Editing a nanobody against a bacterial ubiquitin-like domain

The target is a ubiquitin-like domain-containing protein from a Gemmatimonadaceae bacterium.

Target sequence: MTSIPFVQSLRTTRDVIRVGDANGAALYVRVEVPDVWDVVRVAASPDASVQSVKSAALAELVPGAEERAWVIKLRGFEVLDESRSLTQAGAVNGTIFLLTHRRRRAVK

Starting nanobody, numbered sequentially along the chain: QVQLQESGGGLVQPGGSLTLSCAASGYTSGIIKMGWFRQAPGKENEGVAAIRLYNGITTYADSVKGRFTISRDNAKDTVYLRMNSLKPEDTAIYYCASIVLDKRTNLAEIYWGQGTQVTVSS

A model of the two together, with the target as the first chain:
């Protein structure tokens, strides 16, 4: 396996960021960001948008990122409508999102 | 563009200690993360330790946790790897790496140093 062993080996179980209204049950998800050899765990309201999880992960792991340059994926596919809630997008407790740079080619 | 220069490698007995340094120059204001990787002969490059420069959070490979410490100076231009309780399996070329966020393209680019040899043997 040549995936990202560095990021897999180095998280404490207490490093969780929170997204959305935490009055109810939370989904615990991970956002892997291979571009920066890192991962963050997120405790999010199920009603929280995918965009809010993406934003929180970028703010923590890639300060200064412009969100539209980055793509969040679930199960290998880009989440095209990031305004959907985590549950609408198909996330469950334990879901792993991949967050990577969109790679732009020269115009035309 | 960032240049990285490692120093501090050498020969040490098992159980000994070394401290590696990595000095960054160039576009250092764009650096968001720095780390150390190592490569032993015939093996793949592996991550050893990293530090998020914006909040100081450190991470370590399981094989070095408790023995190695990554730190930075207050000026943000130099990071250190303090290596204690060295073992023969720590023998490798150690590379400093930095991640720089290009503000125009938003690409996160990795810059590497030339490496410094650490040899742990009796």
């Amino acid at each position: 396996m040549t995936s990202i062993p560095f990021v897999q080996s180095l998280r404490t179980t207490r490093d969780v960021i929170r997204v959305g209204d935490a009055n109810g049950a939370a989904l615990y998800v991970r956002v892997e960001v291979p571009d920066v050899w890192d991962v963050v765990r997120v405790a999010a309201s199920p009603d929280a948008s995918v965009q809010s999880v993406k934003s929180a992960a970028l703010a923590e792991l890639v300060p200064g990122a412009e969100e539209r340059a980055w793509v969040i994926k679930l199960r290998g596919f880009e989440v095209l409508d990031e305004s959907r809630s985590l549950t609408q997008a198909g996330a469950v407790n334990g879901t792993i999102f991949l967050l990577t740079h969109r790679r732009r080619r020269a115009v035309k | 563009q960032v240049q990285l220069q490692e120093s501090g490698g050498g020969l040490v007995q098992p159980g000994g200690s070394l401290t590696l340094s990595c000095a960054a120059s160039g576009y250092t204001s764009g650096i968001i993360k720095m780390g150390w990787f190592r490569q032993a002969p015939g093996k793949e490059n592996e991550g050893v330790a990293a530090i998020r420069l914006y909040n100081g959070i450190t991470t370590y490979a399981d094989s070095v946790k408790g023995r190695f410490t990554i730190s930075r100076d207050n000026a943000k231009d130099t990071v250190y790897l303090r290596m204690n309780s060295l073992k023969p399996e720590d023998t490798a070329i150690y590379y400093c790496a930095s991640i720089v966020l290009d503000k125009r393209t938003n690409l996160a680019e990795i810059y590497w140093g030339q490496g410094t040899q650490v040899t742990v043997s009796s």

All structures and binding effects described here are computed, and none has been measured.

Would N106P, in the nanobody's CDR3, help or hurt the interaction with the target?

Prediction: It hurts. N106 rests against target A65, E66 and A69 and hydrogen bonds to W70 and the E66 backbone. Proline keeps only a backbone hydrogen bond to target H101. With neither a polar side chain nor a backbone NH, it seems poorly equipped for this site. The starting design remains the current lead.

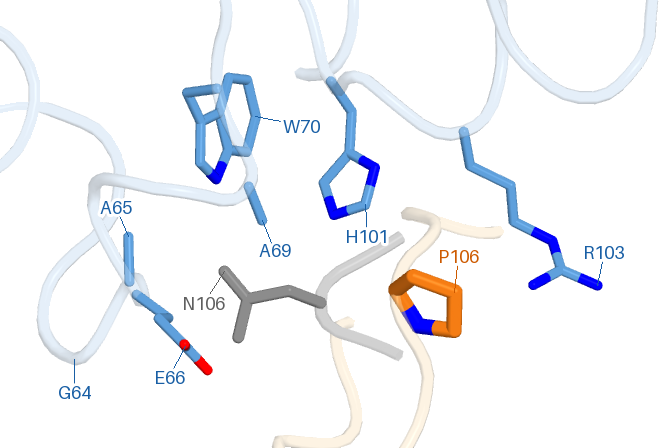
N106P near target E66, W70 and H101, with the old side chain gray, the new one orange and target residues blue. These views use one predicted model apiece and draw its polar contacts as dashes; a bond that most other predictions lack is treated as absent in the text.

Does I32V, in CDR1, gain or lose affinity compared with the current lead?

Prediction: It gains affinity. The shorter side chain trades contact with target V62 for P63. In the framework, binder F37 reaches target L10, while binder N45 and G47 engage target F6. Although a few contacts go elsewhere, losing a methyl group may let the whole nanobody settle more favorably. I32V is carried forward.

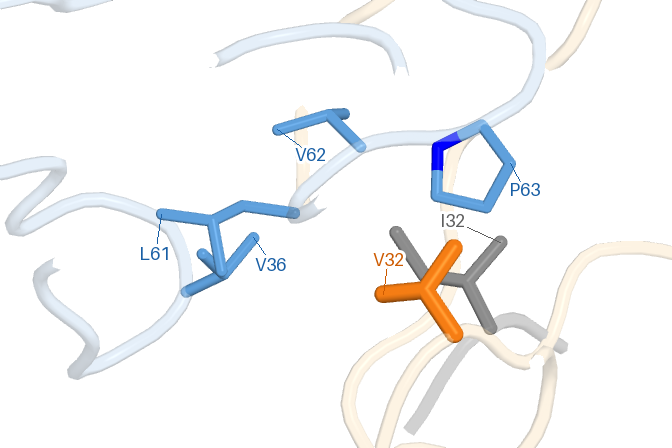
I32V beside target V62 and P63.

How does R52H, in CDR2, affect the bound state?

Prediction: The bound state is greatly destabilised. R52 forms salt bridges with target D15, D38 and E60, hydrogen bonds to the V39 backbone and lies against L61. With histidine, no reliable binding arrangement emerges. A shorter, mostly neutral side chain probably cannot satisfy this acidic cluster, and the lead keeps R52.

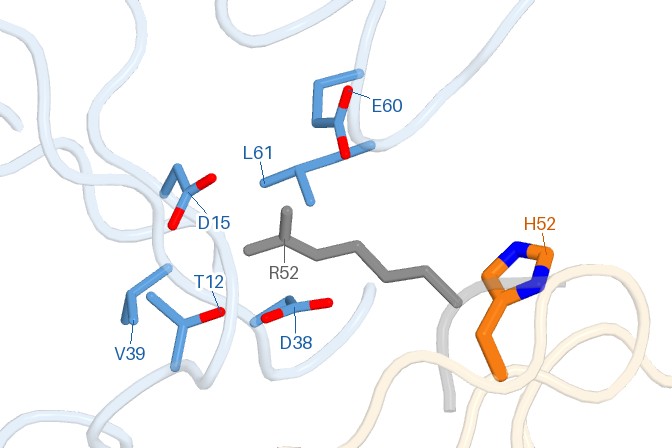
R52H with target D15, D38 and E60.

Would I99P, in CDR3, help or hurt?

Prediction: It hurts. Proline touches target V36 and W37 just as isoleucine does, but binder K33 loses its hydrogen bond to the target V36 backbone, and binder V32 moves from target P63 to V36. Proline's constrained backbone may disturb the neighboring loop. The edit is dropped.

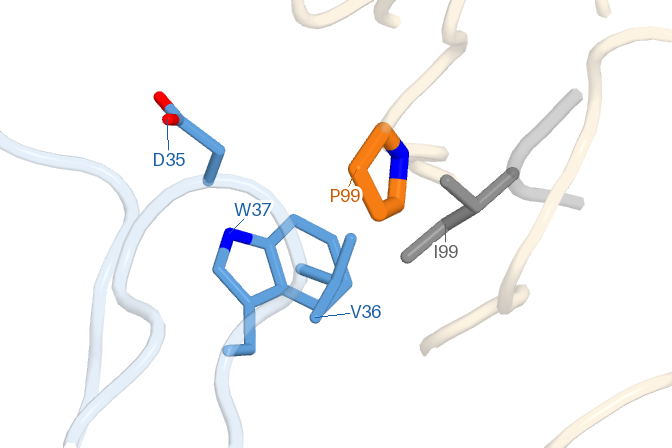
I99P next to target V36 and W37.

Does Y54K/L107R, spanning CDR2 and CDR3, raise or lower affinity?

Prediction: Affinity rises. Y54 simply leans on target P63. Lysine preserves that contact, adds packing and a salt bridge with target E60, and hydrogen bonds to the A59 backbone. R107 sits against target H101, as leucine did. Another positive charge beside the acidic cluster is an appealing explanation, though neither edit is tested alone. Both enter the current lead.

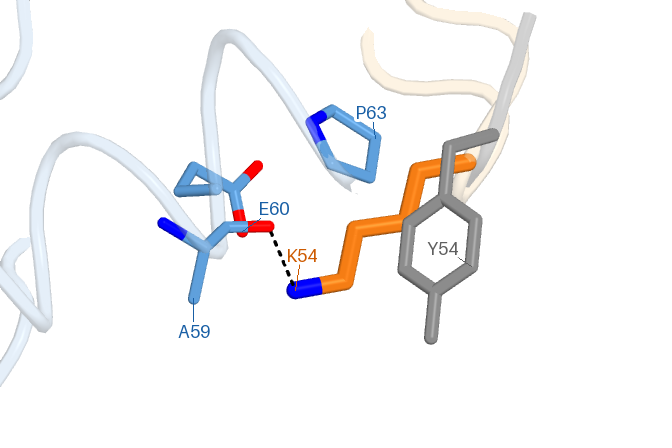
Y54K with target A59, E60 and P63.

What does K54Y/N55K/T105I, in the same two loops, do to the bound state?

Prediction: It is strongly destabilised. Restoring tyrosine at binder position 54 removes the salt bridge to target E60 and the hydrogen bond to A59. K55 forms its own bridge to E60 in place of asparagine's hydrogen bond, while I105 gives up threonine's backbone hydrogen bond to target H101. Binder R52 also loses target D15. Moving the charge along the loop apparently cannot offset these losses, and the lead is unchanged.

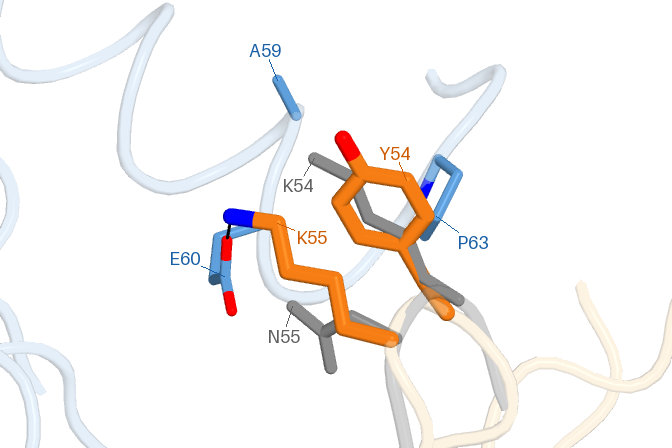
K54Y/N55K around target A59, E60 and P63.

Would the CDR3 combination I99A/N106S/E109D help or hurt?

Prediction: It helps. A99 still touches target V36 and W37, and binder K33 and A97 now pack on W37 too, perhaps because alanine leaves more room. S106 gives up contacts with target A65, A69 and H101 but retains hydrogen bonds to W70 and the E66 backbone. Binder position 109 has no lasting contact before or after. The credit cannot be divided, and all three edits are carried forward.

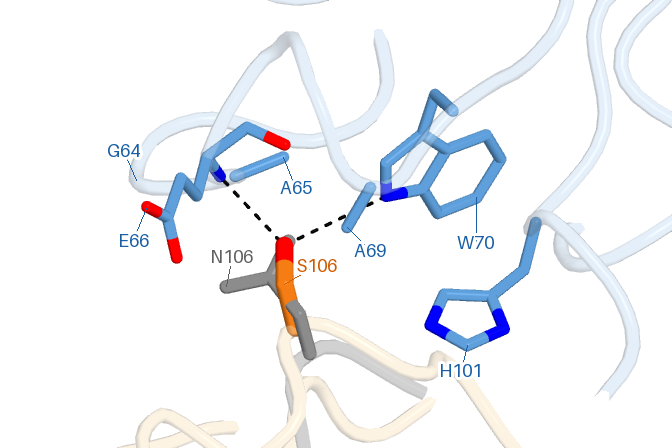
N106S near target E66, W70 and H101.

Does L101W, in CDR3, gain or lose affinity?

Prediction: It loses a great deal. Binder L101 fits against target V62, G64 and A65. Tryptophan reaches farther, to target E66, W70 and H101, and hydrogen bonds to the G64 backbone. However, binder T105 loses its hydrogen bond to target H101, and S106 lets go of E66. The large ring appears to win its contacts at its neighbors' expense. Leucine stays.

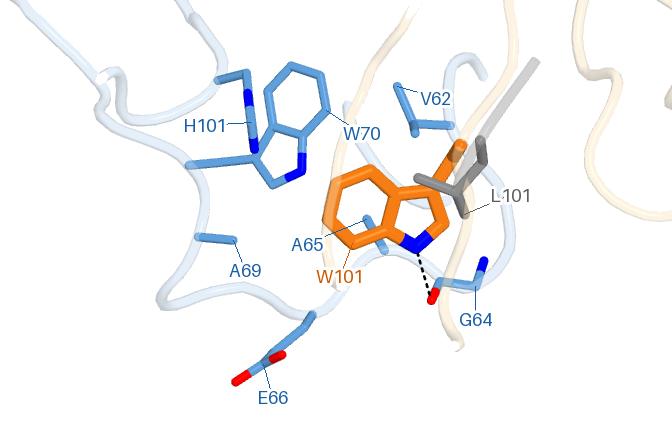
L101W among target V62, G64, A65, E66, W70 and H101.

How does the bound state respond to V32I/L101V/R107T, across CDR1 and CDR3?

Prediction: It is much less stable. Binder I32 touches target V36 rather than P63, and V101 retains target V62 but loses G64 and A65. T107 still meets target H101, although binder T105 no longer hydrogen bonds there. Valine may be too short to fill leucine's place, but the set also undoes the favorable I32V, so the cause is uncertain. None of it is kept.

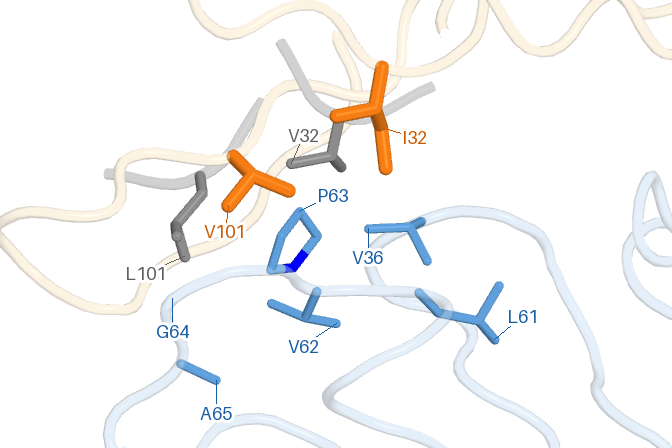
L101V/V32I with target V36, V62, P63, G64 and A65.

Would I57R in CDR2, together with A99V/R107M in CDR3, help or hurt as the combination I57R/A99V/R107M?

Prediction: It hurts. Binder I57 hardly reaches the target, whereas arginine forms a salt bridge with target D15. V99 holds target V36 but loses W37, and M107 preserves the contact with target H101. Binder K33 and K54 also lose packing on target D38 and E60, respectively. The new charge pair seems insufficient compensation, and the lead stands.

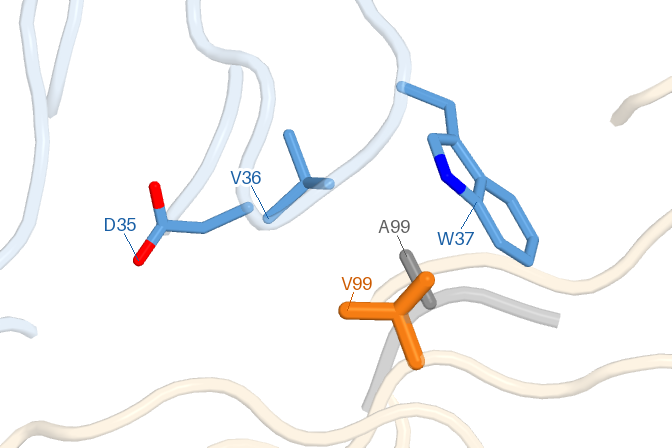
A99V beside target V36 and W37.

Does I110V, in CDR3, gain or lose affinity?

Prediction: Neither; affinity is essentially conserved. Both side chains rest on target W37, suggesting that isoleucine's extra methyl group contributes little. A few packing contacts disappear elsewhere without an evident cost. The current lead retains I110.

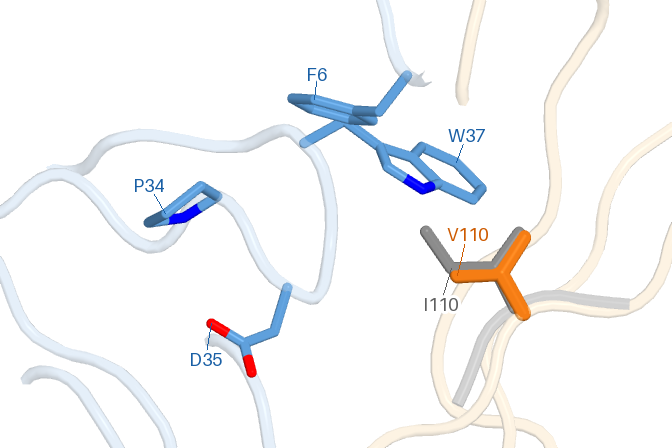
I110V next to target W37.

What is the impact of A50V/T59A/R107Y, in CDR2 and CDR3, on the bound state?

Prediction: It is heavily destabilised. Binder A50 only grazes the target, while valine packs on target L10. T59A keeps target T12 but loses R11, and Y107 adds target R103 to the existing H101 contact. These modest changes do not explain so large a drop. The edits are discarded.

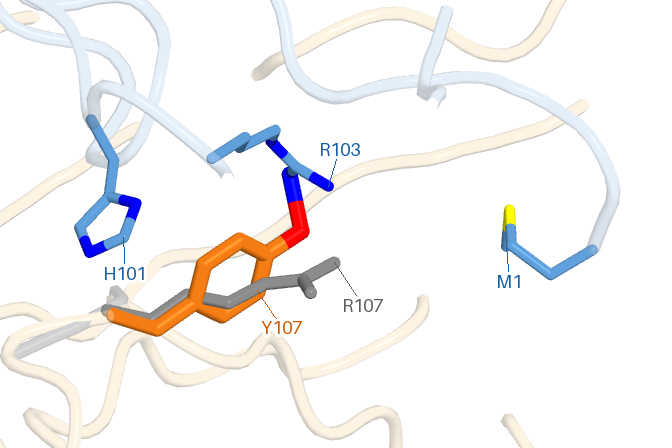
R107Y with target H101 and R103.

Would D109M, in CDR3, help or hurt?

Prediction: Neither, really. Aspartate and methionine both lack a persistent target contact, which probably explains why exchanging a charge for a hydrophobic side chain matters so little here. D109 stays in the lead.

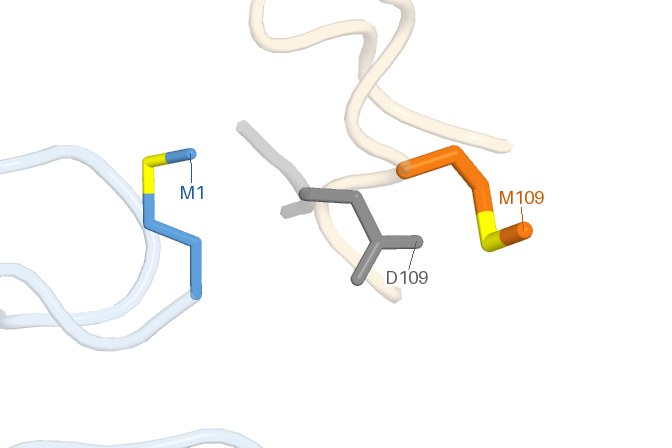
D109M with target M1.

Does G35W/S98W/L101W, in CDR1 and CDR3, raise or lower affinity?

Prediction: Affinity falls sharply, and no dependable pose is found. Binder G35 and S98 sit at the edge of contact with target W37, and L101 covers target V62, G64 and A65. So much added bulk may crowd the interface or the nanobody itself. Since L101W is already very unfavorable alone, the other edits cannot be judged separately. The lead is unchanged.

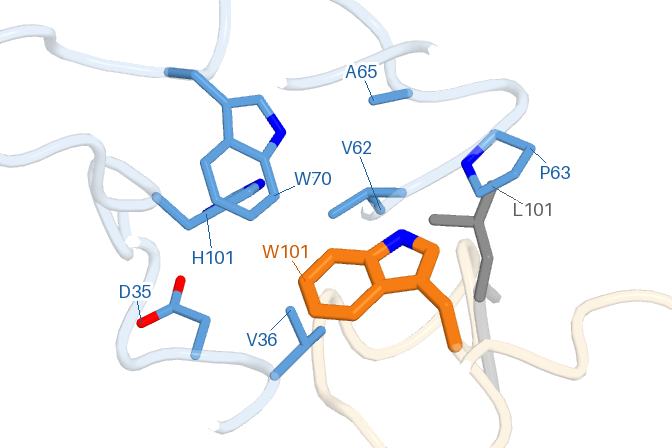
L101W near target V62, A65, W70 and H101.

How does I110D, in CDR3, affect the bound state?

Prediction: It is essentially unaltered. Aspartate replaces packing on target W37 with a hydrogen bond to it, and binder A50 picks up contact with that tryptophan. Together with I110V, this suggests a tolerant position that accepts either nonpolar or polar contact. With no clear gain, I110 remains.

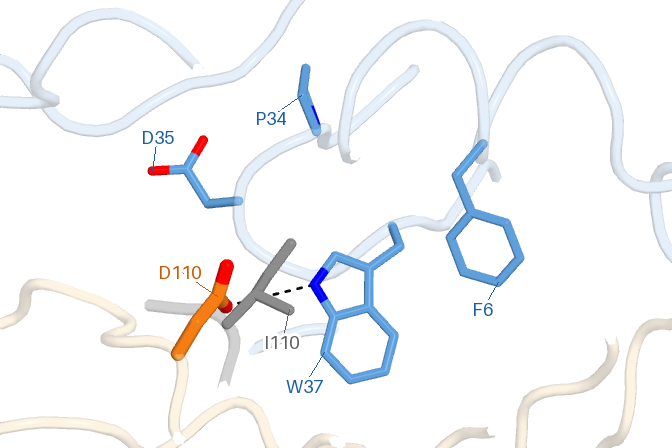
I110D beside target W37.

Would V32P/A99M/L101R, across CDR1 and CDR3, help or hurt?

Prediction: It hurts badly, leaving no trustworthy model of the complex. In the lead, binder V32 touches target P63, A99 meets V36 and W37, and L101 lies on V62, G64 and A65. Constraining one loop while adding bulk and charge against these largely nonpolar surfaces plausibly spoils the fit, though no single edit can be blamed. All are dropped.

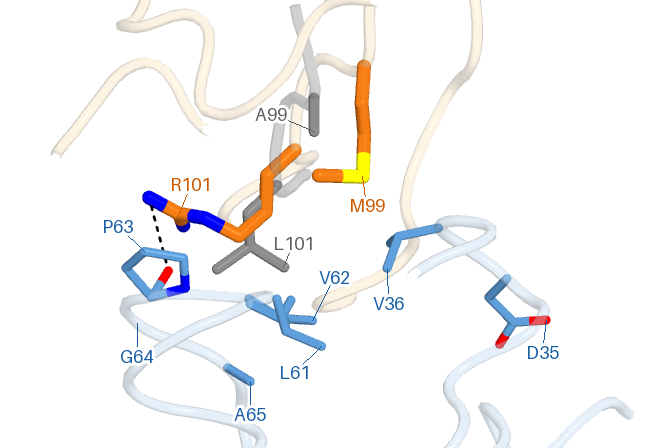
L101R/A99M near target V36, V62, G64 and A65.

Does R52I/T59R, in CDR2, gain or lose affinity?

Prediction: It loses substantially. I52 forfeits arginine's salt bridges and only brushes target E60 and L61. R59 takes over the bridges to target D15 and D38 and shifts its packing from R11 to L10, keeping T12. It does not reach E60, and binder K54 loses its hydrogen bond to target A59. As with R52H, the result suggests that arginine at position 52 is hard to replace, even by one nearby. The lead stands.

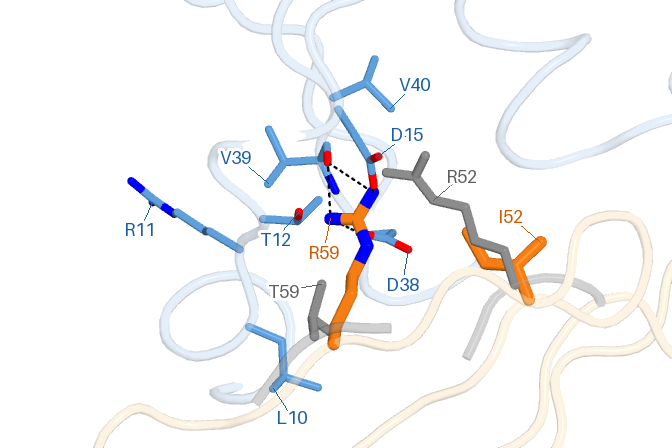
T59R/R52I with target L10, T12, D15 and D38.

What does N55Y/D109G, in CDR2 and CDR3, do to the bound state?

Prediction: It is severely destabilised. Y55 loses asparagine's hydrogen bond to target E60 and finds no stable partner, while G109 scarcely touches target D35. Binder K33, R52 and T59 gain hydrogen bonds along target L10 to T12, but R52 loses D15 and binder V32 leaves target P63. Either the missing E60 bond or glycine's flexibility could drive this rearrangement. Neither edit is kept.

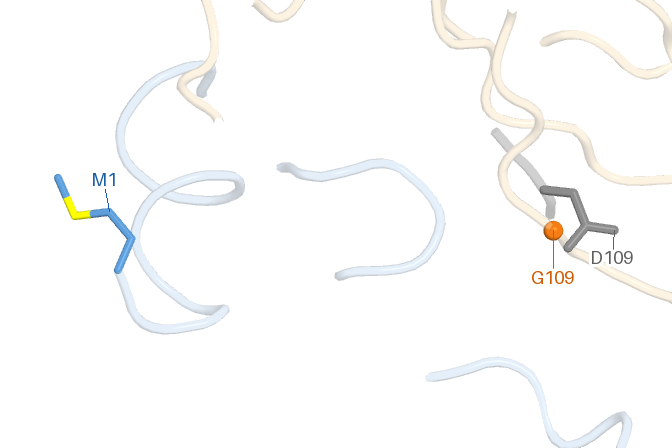
D109G with target M1.

Would S106R, in CDR3, help or hurt?

Prediction: It hurts considerably. Arginine gains a salt bridge with target E66 and a backbone hydrogen bond to target H101, but loses serine's hydrogen bonds to W70 and the E66 backbone. Binder L101 also loses target A65. Considering asparagine, proline, serine and arginine together, this site seems to prefer a compact hydrogen-bonding side chain. S106 stays.

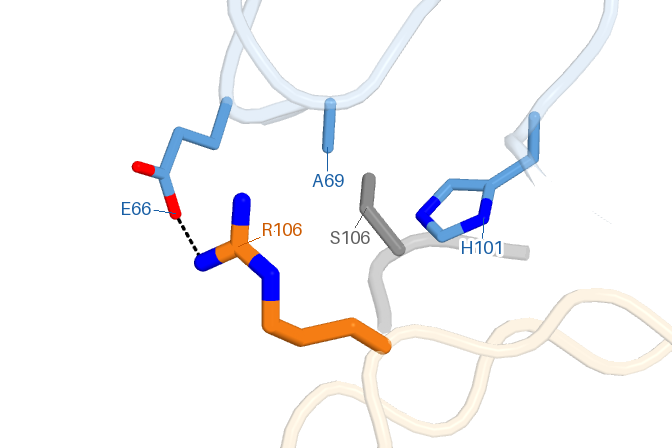
S106R near target E66, A69 and H101, with the old binder laid onto the new pose.

The best design overall is I32V/Y54K/I99A/N106S/L107R/E109D. It is predicted to bind far better than the starting nanobody, and its interface is modelled with confidence.

Final sequence: QVQLQESGGGLVQPGGSLTLSCAASGYTSGIVKMGWFRQAPGKENEGVAAIRLKNGITTYADSVKGRFTISRDNAKDTVYLRMNSLKPEDTAIYYCASAVLDKRTSRADIYWGQGTQVTVSS

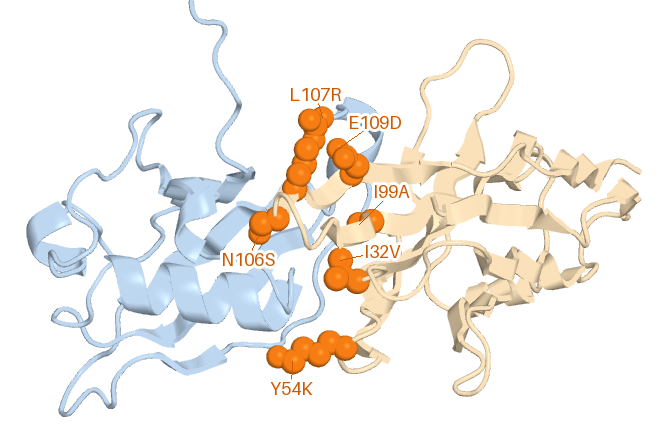
The final complex, with the target pale blue, the binder pale orange and side chains that differ from the start shown as orange spheres.

The predictions favor well-placed positive charge against the target's acidic D15, D38 and E60. Binder R52 is the clearest requirement, supported by K33 at target D38 and by K54 and N55 at target E60. The evidence for positions 54 and 55 comes from combined edits, and K33 is never varied.

Around target V36 and W37, the best model uses a small A99, with binder F37, A97 and I110 helping to cover the tryptophan. Along target V62 to A65, the predictions favor moderate aliphatic side chains, namely binder V32 and L101. Binder position 106 does best with a compact polar residue that can hydrogen bond to target W70 and the E66 backbone, while binder T105 and R107 meet target H101. Binder positions 109 and 110 tolerate the single edits tried, with no predicted gain.

The computed results argue against replacing binder R52, putting proline at 99 or 106, and enlarging position 101 to tryptophan or 106 to arginine. On this target, a new salt bridge or a broader patch of contact tends to fare poorly when it comes at the cost of the hydrogen bonds and packing already in place.